User: A tryptophan on a strand stands out in this site on a DUF4339 domain-containing protein from Actinomycetes. How does this 93-residue minibinder meet it?

Target: YQGQPQPGQSQQPPAAQPPPGPGSAGPPPLPTAEQWYVGANGQQLGPFDRNQLAQRVAAGEVRHDTLVWKTGMAQWAPAGQVADVAPLLANVPPPLPPQS

Starting binder: SLSKEELARRFERRIRRQARRRAAEARRLGLEELAEEILRNATGPYSPVEQYRRQAEGLSPEEAARLAEEYGRMYGSFNDALIRQAARRRAAQ

The two are predicted to dock like this:
């Protein structure tokens, strides 16, 4: 096991980031991995890598209408409209309002 | 010739100005609670200014300037999206 690569980091969960991420950190201090932000309670929460984002989706904190943003996007958009996020939402069925 | 300290000060001023403009717009639409929330979230530990400072720490001044432009756009777009969502919900009532 490897407990030392992240002092004070909690990204050691089952995310793919721990095994492959360290080798791709690169010399530039710019965000080199996917960095996601999520809108909650009027705040921009993040940065999250993809695995952390997936955990929030599974917990019901990110839904189809939740605003998300990733480095390089022009605007915040609902998570259900973002191609990189939509597959994560596919495992969480949206509430279906009754149609009259 | 802009130092990273000057870039951070300009960024903070930009964020505060953007927050005031968006809060005023929210008030014009009758969204008083959102306006106050926008102003409160412009500062503090999770503010865009603090996020910028942490991400720029290892950057060159040129890279820090590019980051400030991207984060400024991110912040403005976020508040615009919040206002649109709140206005739509109110109009649907």
């Amino acid at each position: 096991y490897q407990g030392q690569p992240q002092p004070g980091q909690s990204q050691q969960p089952p995310a793919a980031q721990p095994p492959p991420g360290p080798g791709s950190a690169g010399p530039p201090p710019l965000p080199t991995a996917e960095q996601w932000y999520v809108g909650a309670n009027g705040q921009q929460l993040g940065p999250f890598d993809r695995n952390q984002l997936a955990q929030r989706v599974a917990a019901g904190e990110v839904r189809h209408d939740t605003l998300v943003w990733k480095t390089g996007m022009a605007q915040w958009a609902p998570a259900g409209q973002v191609a990189d996020v939509a597959p994560l939402l596919a495992n969480v069925p949206p509430p279906l309002p009754p149609q009259s | 010739s802009l130092s990273k300290e000057e870039l951070a000060r300009r960024f903070e001023r930009r964020i505060r100005r953007q927050a005031r403009r968006r809060a005023a717009e929210a008030r014009r639409l009758g969204l008083e609670e959102l306006a106050e929330e926008i102003l409160r979230n412009a500062t503090g530990p999770y503010s865009p200014v603090e996020q910028y400072r942490r991400q720029a720490e290892g950057l060159s001044p040129e890279e820090a300037a590019r980051l400030a432009e991207e984060y400024g756009r991110m912040y403005g777009s976020f508040n615009d999206a919040l206002i649109r969502q709140a206005a739509r919900r109110r109009a649907a009532q």

Advisor: The binder's fourth helix lies against that tryptophan, Trp76, and the neighboring strands. All structures and outcomes here are model predictions, and experiments might disagree.

User: The first round makes binder substitutions E63R and F78R. Glu63 has no steady contact, while Phe78 rests on target Gly39, Gly42, Gln43, Gln44 and Trp76.

Advisor: Predicted affinity falls sharply, and no reliable pose emerges. A charge probably suits this ring-covered surface poorly, though the substitutions are not separated.

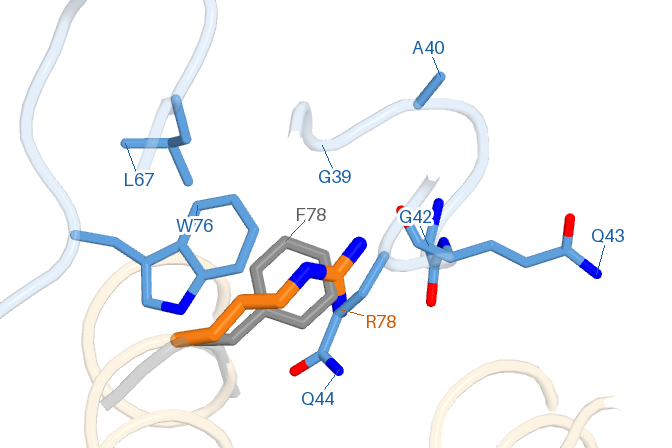
F78R overlaid on the earlier pose, old side chain gray and new orange, with target residues including Gly39 and Trp76 in blue. Only one of the repeated predictions is pictured each time, with dashes for its possible hydrogen bonds; the text follows the consensus of the predictions, so the two can differ.

User: And E37D with S77K? Glu37, in helix 2, grazes target Asn41 and Gly42; Ser77 hydrogen-bonds to target Trp76's backbone.

Advisor: The calculation strongly disfavors the pair, leaving the pose uncertain. Lysine may be too long to replace serine's bond, but Asp37 could contribute.

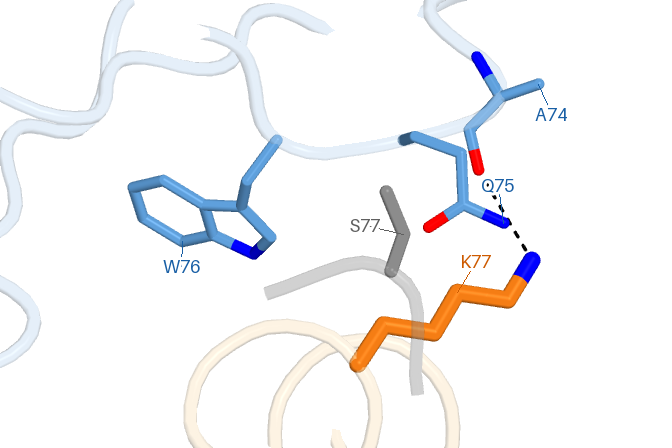
S77K beside target Ala74, Gln75 and Trp76.

User: What about E37I with Y75F? Tyr75, in helix 4, only brushes target Gln44.

Advisor: This is a poorer predicted binder. Ile37 settles against target Gly42 and Phe75 still brushes Gln44, so the contacts offer no explanation.

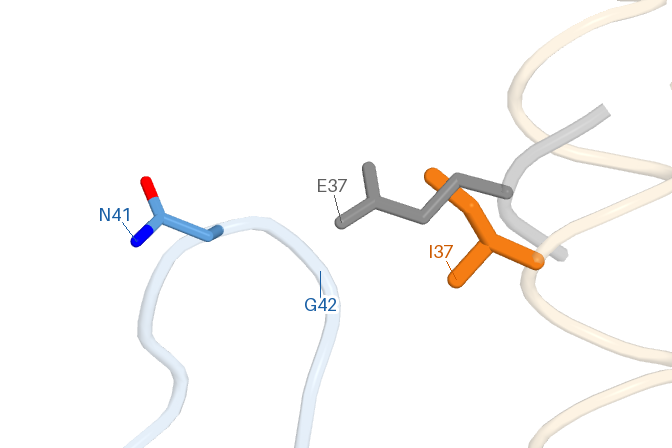
E37I near target Asn41 and Gly42.

User: Q85N? In helix 4, Gln85 hydrogen-bonds to target Asp65's backbone and leans on Leu67.

Advisor: The modelled interface deteriorates badly, with no dependable pose. Asparagine keeps the amide but is one carbon shorter, so reach probably matters.

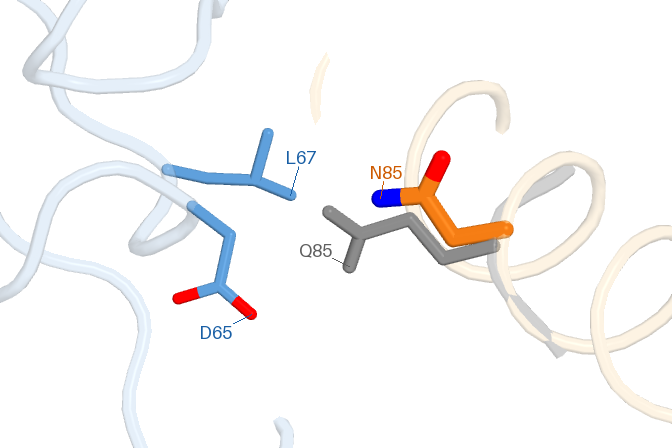
Q85N overlaid on the earlier pose, by target Asp65 and Leu67.

User: A87I changes a helix 4 residue with no lasting target contact.

Advisor: Predicted affinity rises, making this the running best. Ile87 also stays off the target, but binder Asn41 now lies against target Gln43. The effect is presumably indirect.

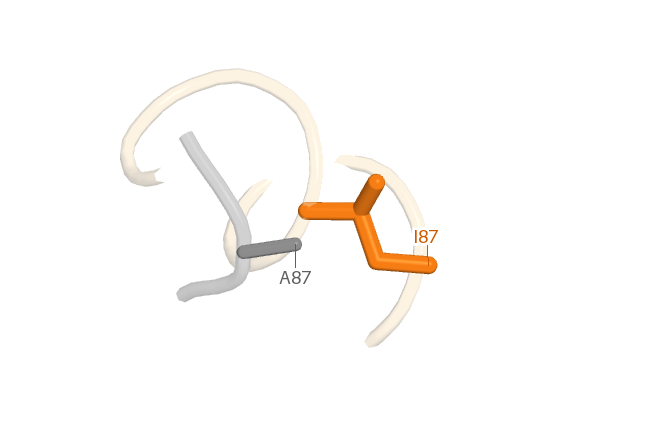
A87I, with no target residue close enough to draw.

User: L82Y, where the leucine sits against target Leu67?

Advisor: The calculation disfavors it. Tyr82 instead touches target Gly42 and bonds to its backbone, while binder Leu59 meets target Pro28. These gains apparently cannot replace the nonpolar contact between leucines.

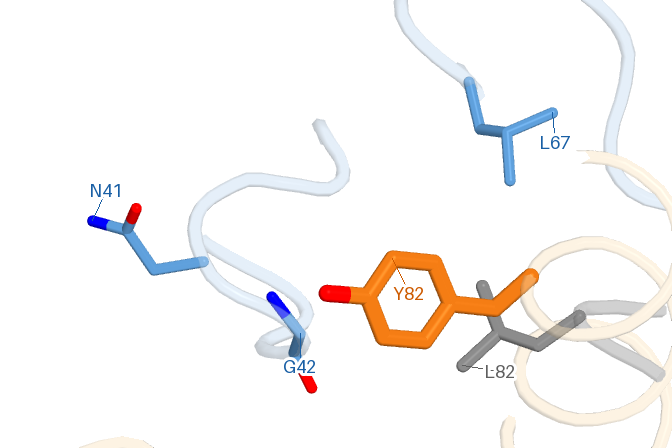
L82Y among target Asn41, Gly42 and Leu67.

User: S77I replaces the serine bonded to target Trp76.

Advisor: It is a much poorer predicted binder, without a trustworthy pose. Isoleucine lacks the hydroxyl and probably crowds the target's backbone.

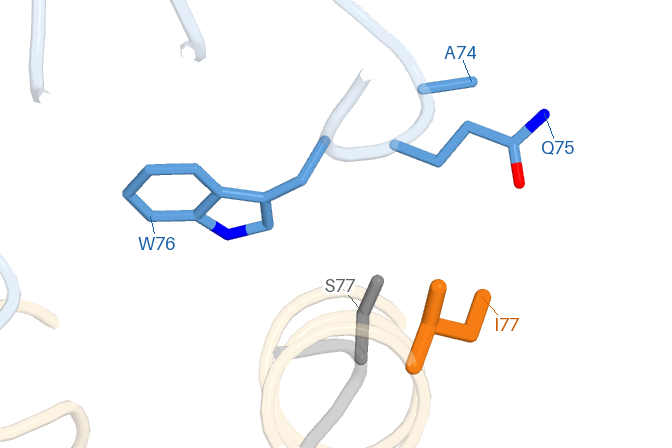
S77I beside target Ala74, Gln75 and Trp76.

User: E63I with A81L? Glu63 is free of the target, and Ala81 touches its Leu67.

Advisor: Predicted affinity falls steeply. Ile63 skims target Pro28 and Leu30, and Leu81 contacts Leu67 and Trp76. The pose shifts, adding contacts with target Tyr37 and Gly72 but breaking the bond between the two chains' Asn41 residues. Leu81 may wedge the helix aside, though it is not tested alone.

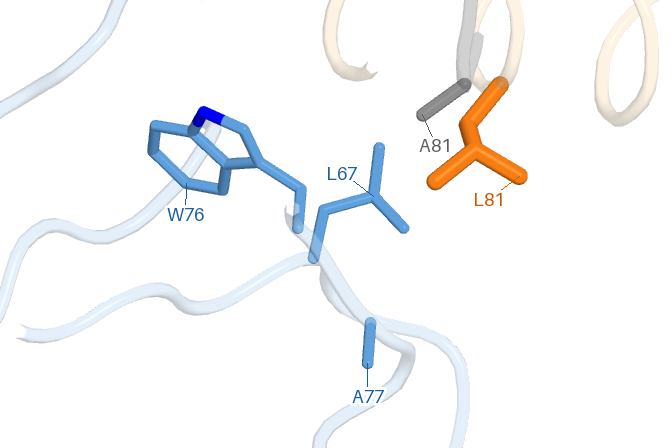
A81L against target Leu67, Trp76 and Ala77.

User: L82K with Q85F? Both original residues touch target Leu67, and Gln85 also bonds to Asp65.

Advisor: The pair is heavily disfavored by the calculation, and its placement is unresolved. Lysine brings charge to a nonpolar patch and phenylalanine cannot make glutamine's bond; either could be responsible.

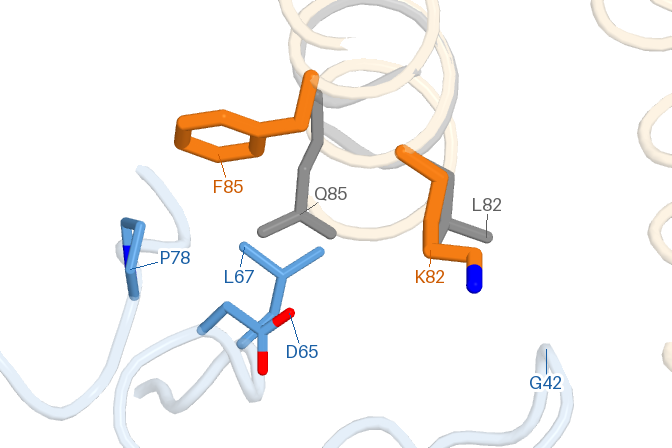
Q85F and L82K overlaid on the earlier pose, near target Asp65 and Leu67.

User: Q18M with Y46N? Gln18, in helix 1, makes no steady contact; Tyr46, in a loop, rests on target Gln43.

Advisor: The modelled interface improves, and both join A87I in the running best. Met18 stays clear, while Asn46 touches target Gln43 and Leu45. The smaller residue may fit this strand better, but the credit cannot be divided.

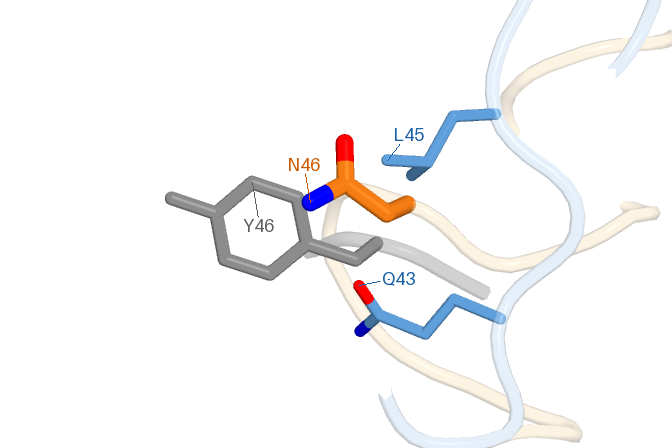
Y46N beside target Gln43 and Leu45.

User: N41D with E70L? Binder Asn41 bonds to the backbone of target Asn41 and Gly42 and touches Gln43; Glu70 lies on target Trp69.

Advisor: Predicted affinity falls a long way. Both new residues merely graze the target, and the pose moves, costing binder Gln51 and Ser77 hydrogen bonds. Aspartate cannot donate hydrogen bonds as asparagine does, which may matter, although Leu70 could share the blame.

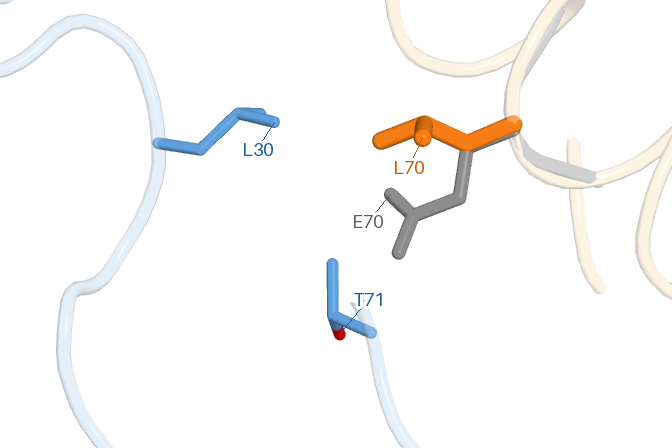
E70L near target Leu30 and Thr71, with the old binder overlaid on the new pose.

User: F78L? That ring spans target Gly39 and Gly42 through to Trp76.

Advisor: The modelled interface deteriorates greatly. Leu78 keeps only target Gln44 and Trp76, and binder Glu37 and Gln55 lose contacts too. Glycines leave the backbone exposed, and a flat ring probably covers it better than leucine or arginine.

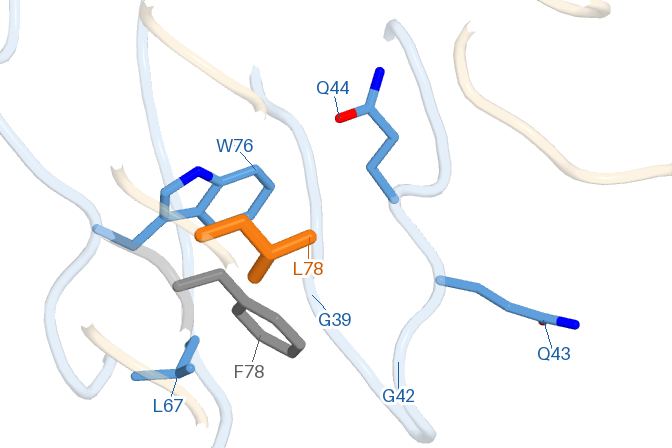
F78L amid target Gly39, Gly42, Gln44 and Trp76.

User: M74F with R89Y? Met74 nestles among target Tyr37, Trp69 and Trp76, with a backbone bond to Trp76; Arg89 forms a salt bridge with target Asp65.

Advisor: The result is a far poorer predicted binder with no settled pose. A rigid ring may not fit where methionine flexes, and tyrosine lacks arginine's charge. Either might account for it.

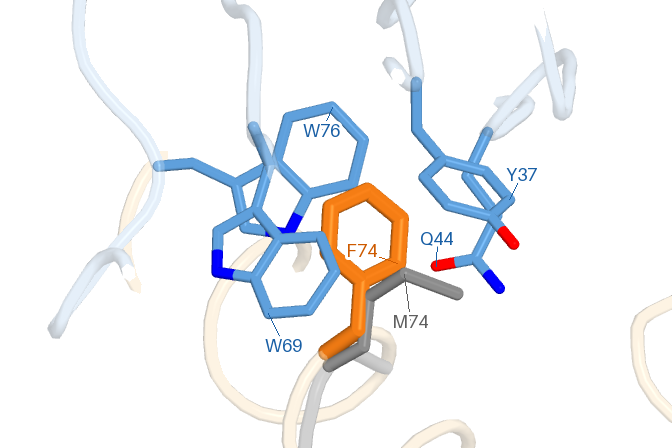
M74F overlaid on the earlier pose, among target Tyr37, Trp69 and Trp76.

User: Q51A with Q85E? Gln51, in helix 3, bonds to target Gln44's backbone and side chain; Gln85 bonds to Asp65's backbone.

Advisor: The calculation disfavors this by a wide margin. Ala51 loses contact, and Glu85 retains only target Leu67. Both amides' bonds vanish, and Asp65 may repel the glutamate; their shares are unknown.

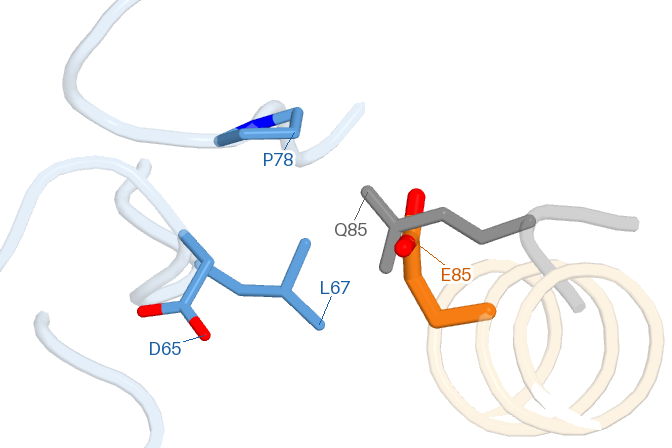
Q85E near target Asp65, Leu67 and Pro78.

User: E37I alone? Glu37 currently rests on target Gly42.

Advisor: Predicted affinity is essentially unchanged, and the running best stays. Ile37 only brushes target Asn41 and Gly42. This suggests Y75F caused the earlier pair's decline, though the background now differs.

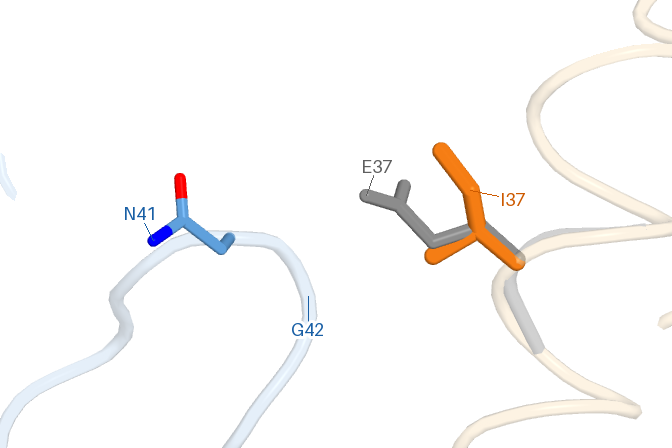
E37I by target Asn41 and Gly42, with the old binder overlaid on the new pose.

User: S77Y, again at the serine bonded to target Trp76?

Advisor: Predicted affinity falls markedly. Tyr77 lies on target Ala74 instead, and although binder Leu82 gains target Gly42, the bond between the Asn41 residues goes. With lysine and isoleucine also faring badly, the position seems to need a small hydrogen-bonding residue.

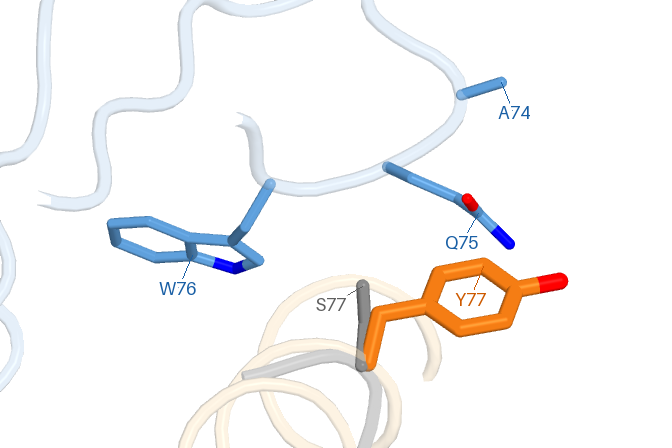
S77Y beside target Ala74, Gln75 and Trp76.

User: Y71K with G72V, in helix 4? Tyr71 touches and hydrogen-bonds to target Tyr37; binder Gly72 has no steady contact.

Advisor: This is a better predicted binder and becomes the running best. Lys71 keeps the bond, and Val72 stays off the target. Binder Gln55 trades target Pro47 for a bond to Tyr37, Met74 gains target Gln44, and Gln51 loses its bond to Gln44's side chain. Lysine may make room, or valine may stiffen the helix; neither is isolated.

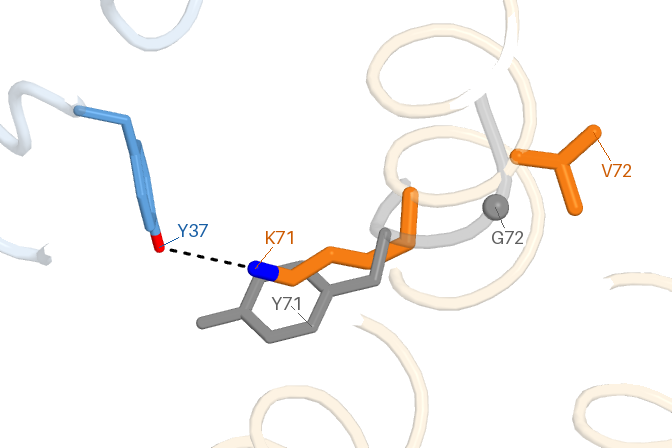
Y71K and G72V with target Tyr37.

User: Which design is best overall?

Advisor: The one carrying Q18M, Y46N, Y71K, G72V and A87I. It is a far better predicted binder than the start, with a confidently modelled interface.

Final binder: SLSKEELARRFERRIRRMARRRAAEARRLGLEELAEEILRNATGPNSPVEQYRRQAEGLSPEEAARLAEEKVRMYGSFNDALIRQAIRRRAAQ

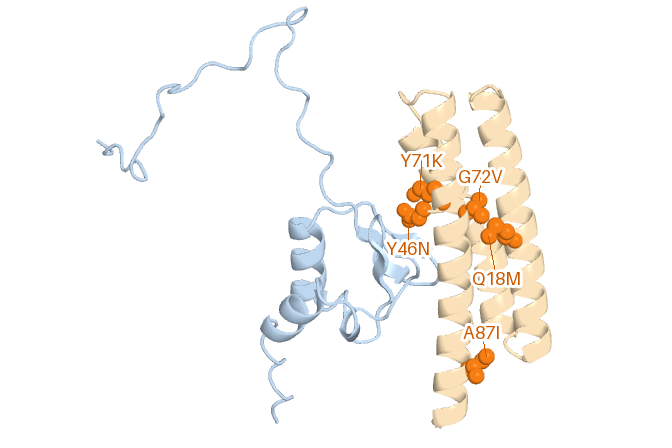
The final complex, target pale blue and binder pale orange, with changed side chains as orange spheres.

User: What does this target want from a binder?

Advisor: The predictions favor a helix 4 with a flat aromatic ring at 78 over target Gly39 and Gly42, a small serine at 77 bonding to Trp76's backbone, and a full-length glutamine at 85 reaching Asp65's backbone. Leucine at 82 suits target Leu67.

Evidence from paired substitutions is less certain. It supports flexible Met74 among the target's aromatics, small Ala81, and Arg89 opposite target Asp65. Binder Asn41, Asn46 and Gln51 supply amides along target residues 41 to 45, while Lys71 and Gln55 bond to target Tyr37.

Gains come at the interface's edge or away from it. The predictions argue against enlarging Ser77, removing Phe78's ring, shortening Gln85, or turning the bonding amides into acids.